Researcher: The target is glutathione S-transferase from Weeksellaceae.

Target sequence: MKPDIVFNKDFDAATVFVMAIYQNKPALVWDYFTKAELLDQWWAPKPWRCETSNLDFREGGKWNYAMVGPDNERHRAGVIYEEINAPRSISWIDFFADENGNPTSEIPSVNWLIGFTGVEEGTKLTINIHFNSENDMKTILEMGFEEGFKMALNQLAEIINGKNRP

Starting minibinder sequence: MSFAVFYHFYNGPENLQQLADRGMDDATADRMFELHRRVVEGLLTGFTAADKADLLELLEIVRKYKQ

Co-folded model of the target and the binder:
Amino acid sequence: MKPDIVFNKDFDAATVFVMAIYQNKPALVWDYFTKAELLDQWWAPKPWRCETSNLDFREGGKWNYAMVGPDNERHRAGVIYEEINAPRSISWIDFFADENGNPTSEIPSVNWLIGFTGVEEGTKLTINIHFNSENDMKTILEMGFEEGFKMALNQLAEIINGKNRP
Amino acid sequence: MSFAVFYHFYNGPENLQQLADRGMDDATADRMFELHRRVVEGLLTGFTAADKADLLELLEIVRKYKQ
Repeated sequence: MKPDIVFNKDFDAATVFVMAIYQNKPALVWDYFTKAELLDQWWAPKPWRCETSNLDFREGGKWNYAMVGPDNERHRAGVIYEEINAPRSISWIDFFADENGNPTSEIPSVNWLIGFTGVEEGTKLTINIHFNSENDMKTILEMGFEEGFKMALNQLAEIINGKNRP
Repeated sequence: MSFAVFYHFYNGPENLQQLADRGMDDATADRMFELHRRVVEGLLTGFTAADKADLLELLEIVRKYKQ
């Protein structure tokens, strides 16, 4: 059930490379990264949930969402879409938002390049994450990013394998 | 990605209490929990440069006592 997740850290380059193979067609995996109602099902590690307020899927558009905790703690975040090469790749800049949904400058924003490649077993998901500096990368990793994102990627596998087989 | 959620898992009160129980003196423990409180408030209301500095100091205390 759980995919083998590659999570390679390169501190000299300030990058993380993530790779996982999902036993599903690329169009399905693409939908789960591009549609609000589908992202909301997996993007937050349980017991937190993701609640999208707006998803404008176009270059220059935004995905605005909140991560909502079990005690109704609400952390607002989002992405700004840079390049979209449907159905093969998406790049974005993430941001952490204040109570009004505006980016806060003090949490480092990072660049993501997400690729969806059809393979014999299904879909090879690749994510290249670029940090502004090695120090930003260390801070974000020390906040628990690797463990939390792996939880989310495993949740995606469980959701699409148990409910939504093509 | 909302890094704030990962902070709650990784630096939650239970984990910080376990560090305090490893022989941390009262002054250091008081500072650790005060920094935690400020960081959580900033993550909820709007994260400032002062909150980032508090986070970095908190992480240094955590590293020292995790061994």

Modeller: The structures are computed, and every effect on binding is a prediction drawn from them, not a measurement.

Researcher: With the starting design as the template, what does L43F in the binder's second helix do?

Modeller: It is predicted to leave binding about the same. L43 rests against target F96 and makes a backbone hydrogen bond to target H75. Phenylalanine keeps both and adds packing with the target's H75 and M143, so the larger side chain fits without an evident benefit.

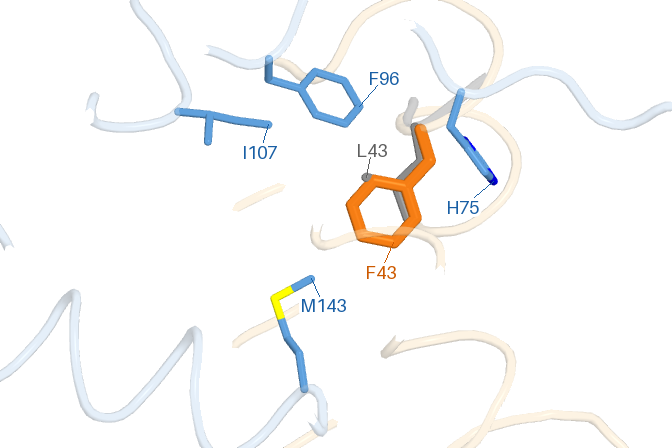
L43F is shown with target H75, F96, I107 and M143, with the old side chain in gray, the new one in orange and the target residues in blue. The close-ups each come from a single predicted structure, whose polar contacts are dashed; the description keeps to bonds found in a majority of the models.

Researcher: What about V5L+F9L+Y10F, in the first helix?

Modeller: This mutant is predicted to bind worse. In the template, V5 and F9 cover the target's P45 and W48, while Y10 meets target G144. The mutant has no reliable pose. Reshaping that nonpolar surface may spoil the fit, but no single mutation can be blamed.

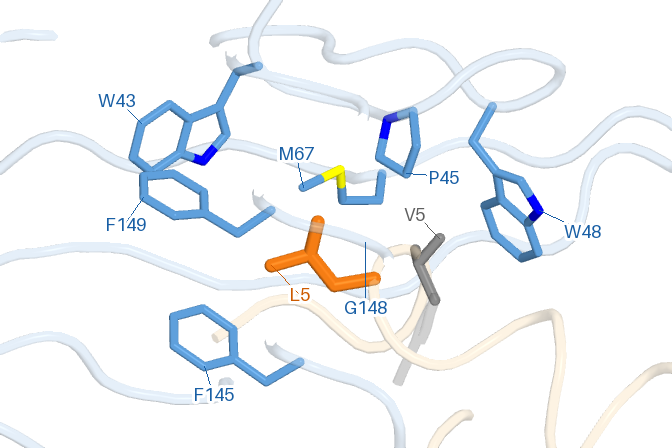
V5L is overlaid on the template's pose, near target P45, W48 and M67.

Researcher: And F3K, near the start of that helix?

Modeller: It is predicted to diminish binding greatly. Binder F3 sits against the target's hydrophobic I140, M143 and F145. The mutant cannot be placed with confidence, but burying a charged lysine in those surroundings would probably be costly.

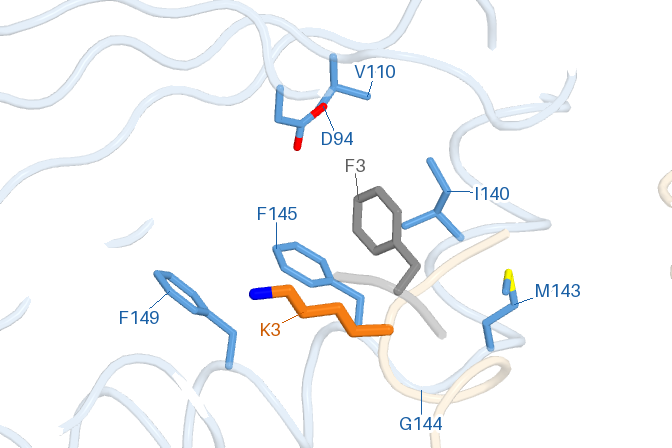
F3K is overlaid on the template's pose, near target I140, M143 and F145.

Researcher: How does M1Q+A4Q+L59Y fare?

Modeller: It is predicted to bind worse. The binder's N-terminal M1 nestles among target W43, W112, F145 and F149. Binder A4 touches target H75 and F96, and L59, in the third helix, meets target E142. Polar glutamines may suit those aromatic surfaces poorly, though the pose is uncertain and the mutations cannot be separated.

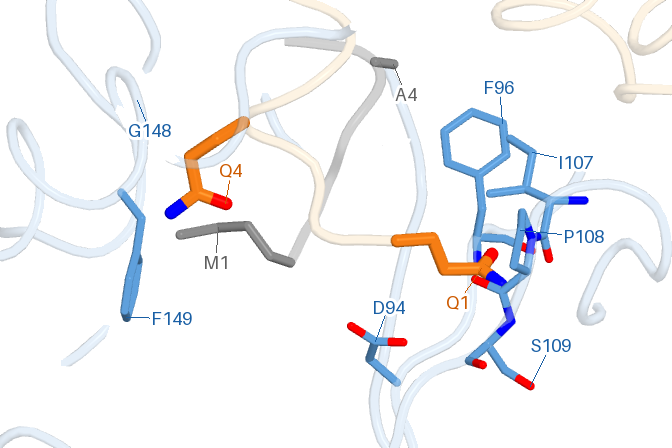
M1Q+A4Q is overlaid on the template's pose, near target D94, F96, I107 and F149.

Researcher: What happens with T48R, in the loop after the second helix?

Modeller: Predicted binding is essentially unchanged. Threonine and arginine both only graze target E106. An opposite charge nearby seems to offer little unless the side chains really engage.

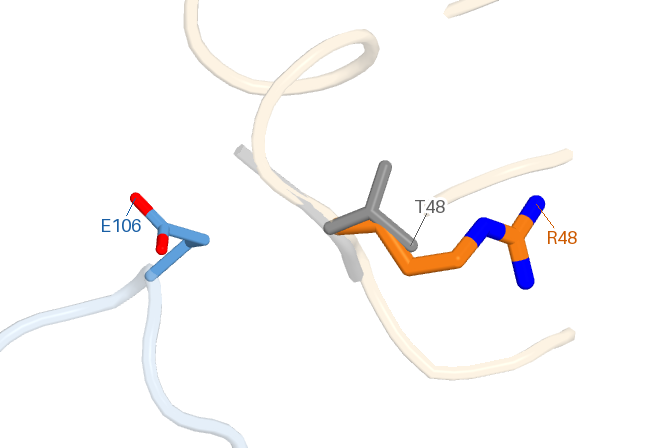
T48R is shown with target E106.

Researcher: And F47Y, next door?

Modeller: That is predicted to diminish binding. Binder F47 lies against target E106 and I107. Tyrosine adds only a hydroxyl, which may be awkward to accommodate, but there is no dependable pose to show why.

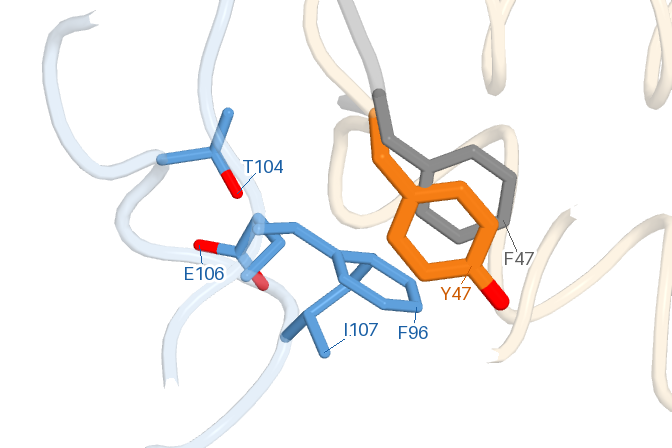
F47Y is shown with target F96, T104, E106 and I107.

Researcher: What does F6V+H8L+F9Y do in the first helix?

Modeller: It is predicted to boost binding greatly, and this mutant becomes the template. The pose shifts. Binder F6 lay against target P45, G144, F145 and G148, whereas V6 meets P45, W48 and M67. Binder H8 touched target W48 and hydrogen-bonded to H75, whereas L8 merely brushes target M143. Binder Y9 keeps target W48, leaves P45 and P47, and hydrogen-bonds to E73, a plausible use for its hydroxyl.

In the new pose, binder F3 occupies the target's aromatic pocket of W43, W112, F145 and F149, where binder M1 sat, and M1 moves toward target V110 and I140. A smaller residue at position 6 may make room for this, but the credit belongs to the mutations together.

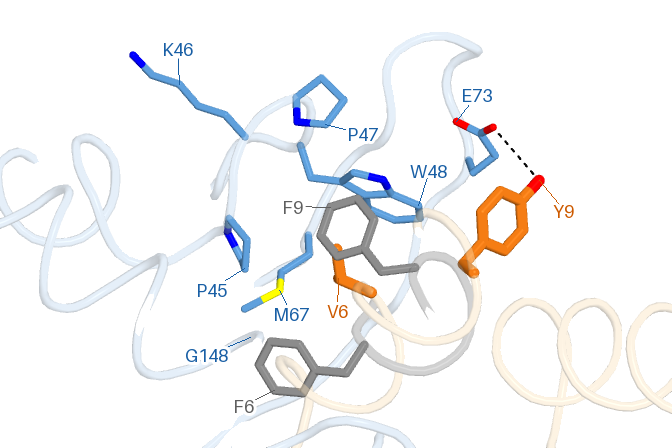
F6V+F9Y is shown with target P45, P47, W48, M67 and E73.

Researcher: On this template, what about M1G+S2G+F3Y?

Modeller: The mutant is predicted to bind far worse, and its placement is unresolved. Glycines remove the M1 side chain that covers target F96, V110 and I140, and the hydroxyl of S2, which hydrogen-bonds to target Y65 and H75. F3Y adds a polar group to a ring held in a hydrophobic pocket. Any of these could contribute.

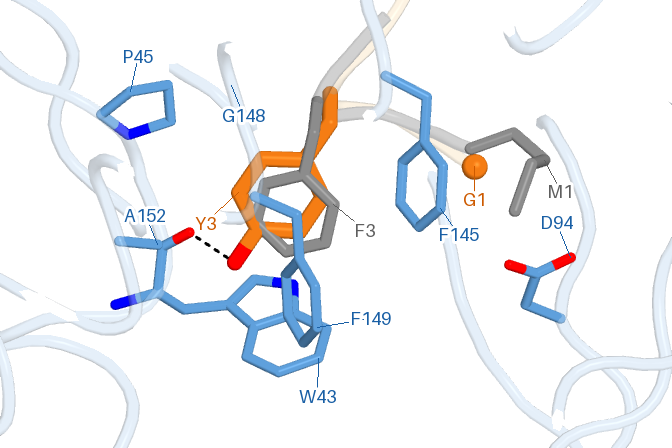
M1G+F3Y is shown with target W43, D94, F145 and F149.

Researcher: How does F47Y behave in this background?

Modeller: It is again predicted to bind worse. Tyrosine keeps the contacts with target E106 and I107. Elsewhere, binder S2 gains packing with target H75, and binder F3 loses target W112. These small differences do not clearly explain the result.

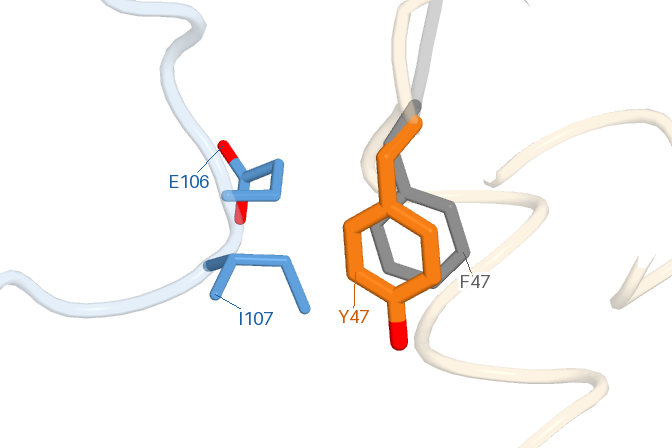
F47Y is shown with target E106 and I107.

Researcher: And F47L+K52R+R63F, spanning the loop and third helix?

Modeller: Together they are predicted to diminish binding sharply. F47L removes the ring beside target E106 and I107, K52R alters a residue that only skims E106, and R63F removes the charge needed for a salt bridge with target E142. The lost ring and charge are plausible causes, though no trustworthy pose confirms either.

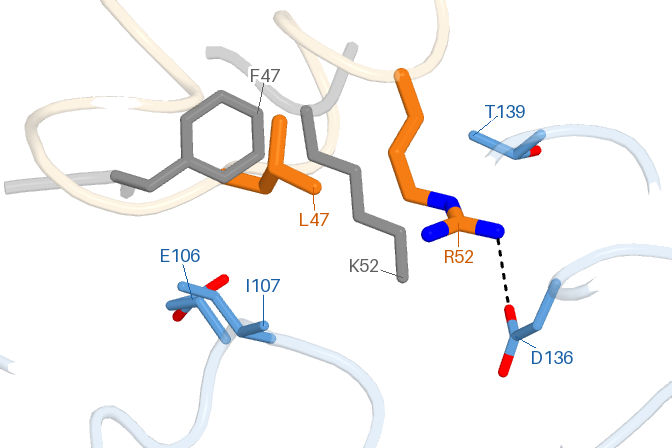
F47L+K52R is shown with target E106, I107, D136 and T139.

Researcher: What comes of V6P+L44R+F47Y?

Modeller: This mutant is predicted to bind much worse, with no settled pose. Proline may distort the first helix where V6 meets target P45, W48 and M67. Arginine brings length and charge where binder L44 fits against target E73 and H75. F47Y is already unfavorable alone, so the others' share is unknown.

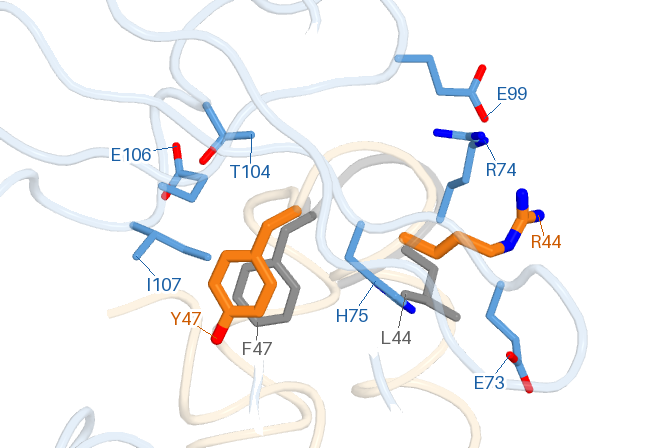
L44R+F47Y is shown with target E73, R74, H75, E106 and I107.

Researcher: What about Y7L, in the first helix?

Modeller: It is predicted to diminish binding greatly. Binder Y7 lies along the target helix at G144, E147 and G148, while leucine only grazes target M143. Glycines leave a helix's backbone exposed, and a flat ring probably covers it better than a branched side chain. The binder's S2, F3 and V6 also lose contacts.

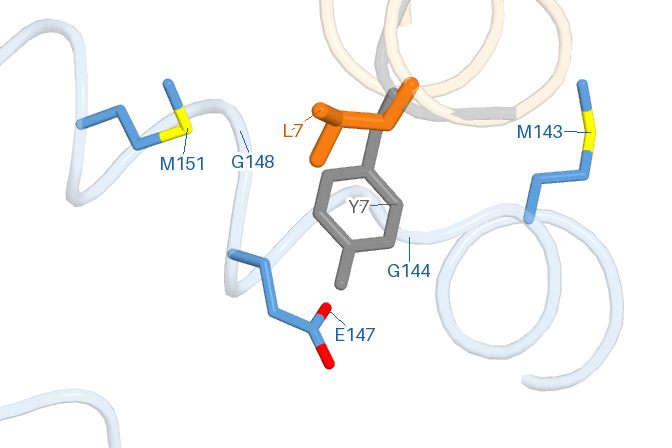
Y7L is shown with target M143, G144, E147, G148 and M151.

Researcher: And F3I?

Modeller: That mutant is predicted to bind far worse. Isoleucine still touches target W43, P45, F145, G148 and F149, but no longer reaches M67, W112 or A152, and binder S2 loses its hydrogen bond to target H75. Being hydrophobic seems insufficient here: the pocket apparently needs phenylalanine's size and shape.

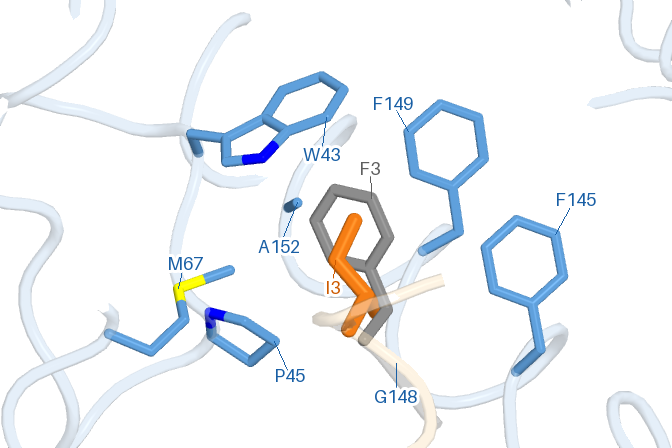
F3I is shown with target W43, M67, F145, F149 and A152.

Researcher: What does F47I do?

Modeller: It is predicted to diminish binding severely. Isoleucine keeps target E106 but trades I107 for F96, and binder F3 loses target W112. Taken with the tyrosine results, this suggests that the site prefers an aromatic ring without a polar tip.

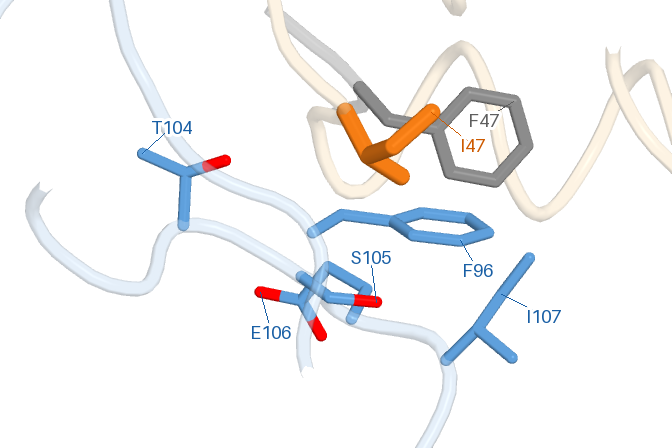
F47I is shown with target F96, E106 and I107.

Researcher: How about T45V, late in the second helix?

Modeller: The mutant is predicted to bind worse. Binder T45 has only a glancing contact with target E99, and valine has no lasting contact at all. Replacing a hydroxyl with a methyl might affect the binder itself, but the contacts leave the result unexplained.

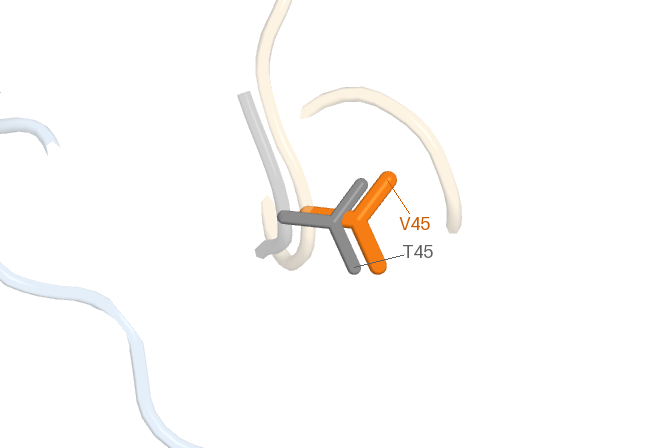
T45V is shown with no target residue close enough to draw.

Researcher: And L43F on the present template?

Modeller: Here it is predicted to boost binding, and it is kept. In this pose L43 touches only target F96. Phenylalanine adds the target's I107 and M143, plus a backbone hydrogen bond to H75. Binder L44 gains target R74, and binder K52 hydrogen-bonds to the backbone of target E106, although S2 loses its bond to target Y65 and F3 loses target W112.

The same mutation is neutral in the starting design, where leucine already has the H75 bond. The shifted pose may leave a gap that the larger ring fills.

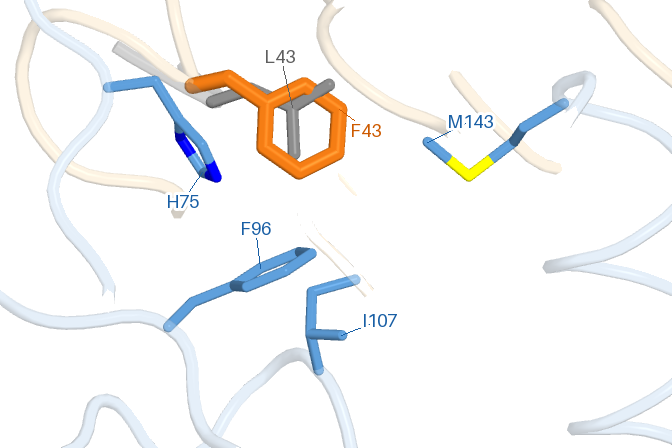
L43F is shown with target H75, F96, I107 and M143.

Researcher: Which design ranks highest overall?

Modeller: The one carrying F6V+H8L+F9Y+L43F. It is predicted to bind far better than the start, and its interface is modelled with confidence.

Final sequence: MSFAVVYLYYNGPENLQQLADRGMDDATADRMFELHRRVVEGFLTGFTAADKADLLELLEIVRKYKQ

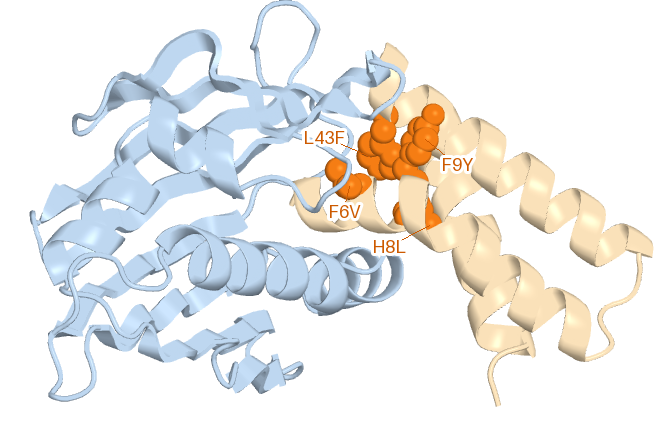
The whole final complex is shown with the target in pale blue, the binder in pale orange and the side chains of F6V+H8L+F9Y+L43F as orange spheres.

Researcher: What does this target want from a binder?

Modeller: The predictions favor well-placed aromatic rings: F3 in the target pocket around W43, F145 and F149, Y7 over target G144 and G148, F43 against target F96, I107 and M143, and F47 beside target E106 and I107. As a set, they also favor a small V6 by target P45 and W48, a nonpolar L8 by target M143, and Y9 hydrogen-bonding to target E73. The binder's M1, S2, L44 and R63 supply further packing, hydrogen bonds and a salt bridge, though none is tested alone.

They argue against lysine or isoleucine at binder position 3, leucine at 7, valine at 45, and tyrosine or isoleucine at 47. Shape appears to matter as well as hydrophobicity, and a mutation that is neutral in one pose can be favored in another.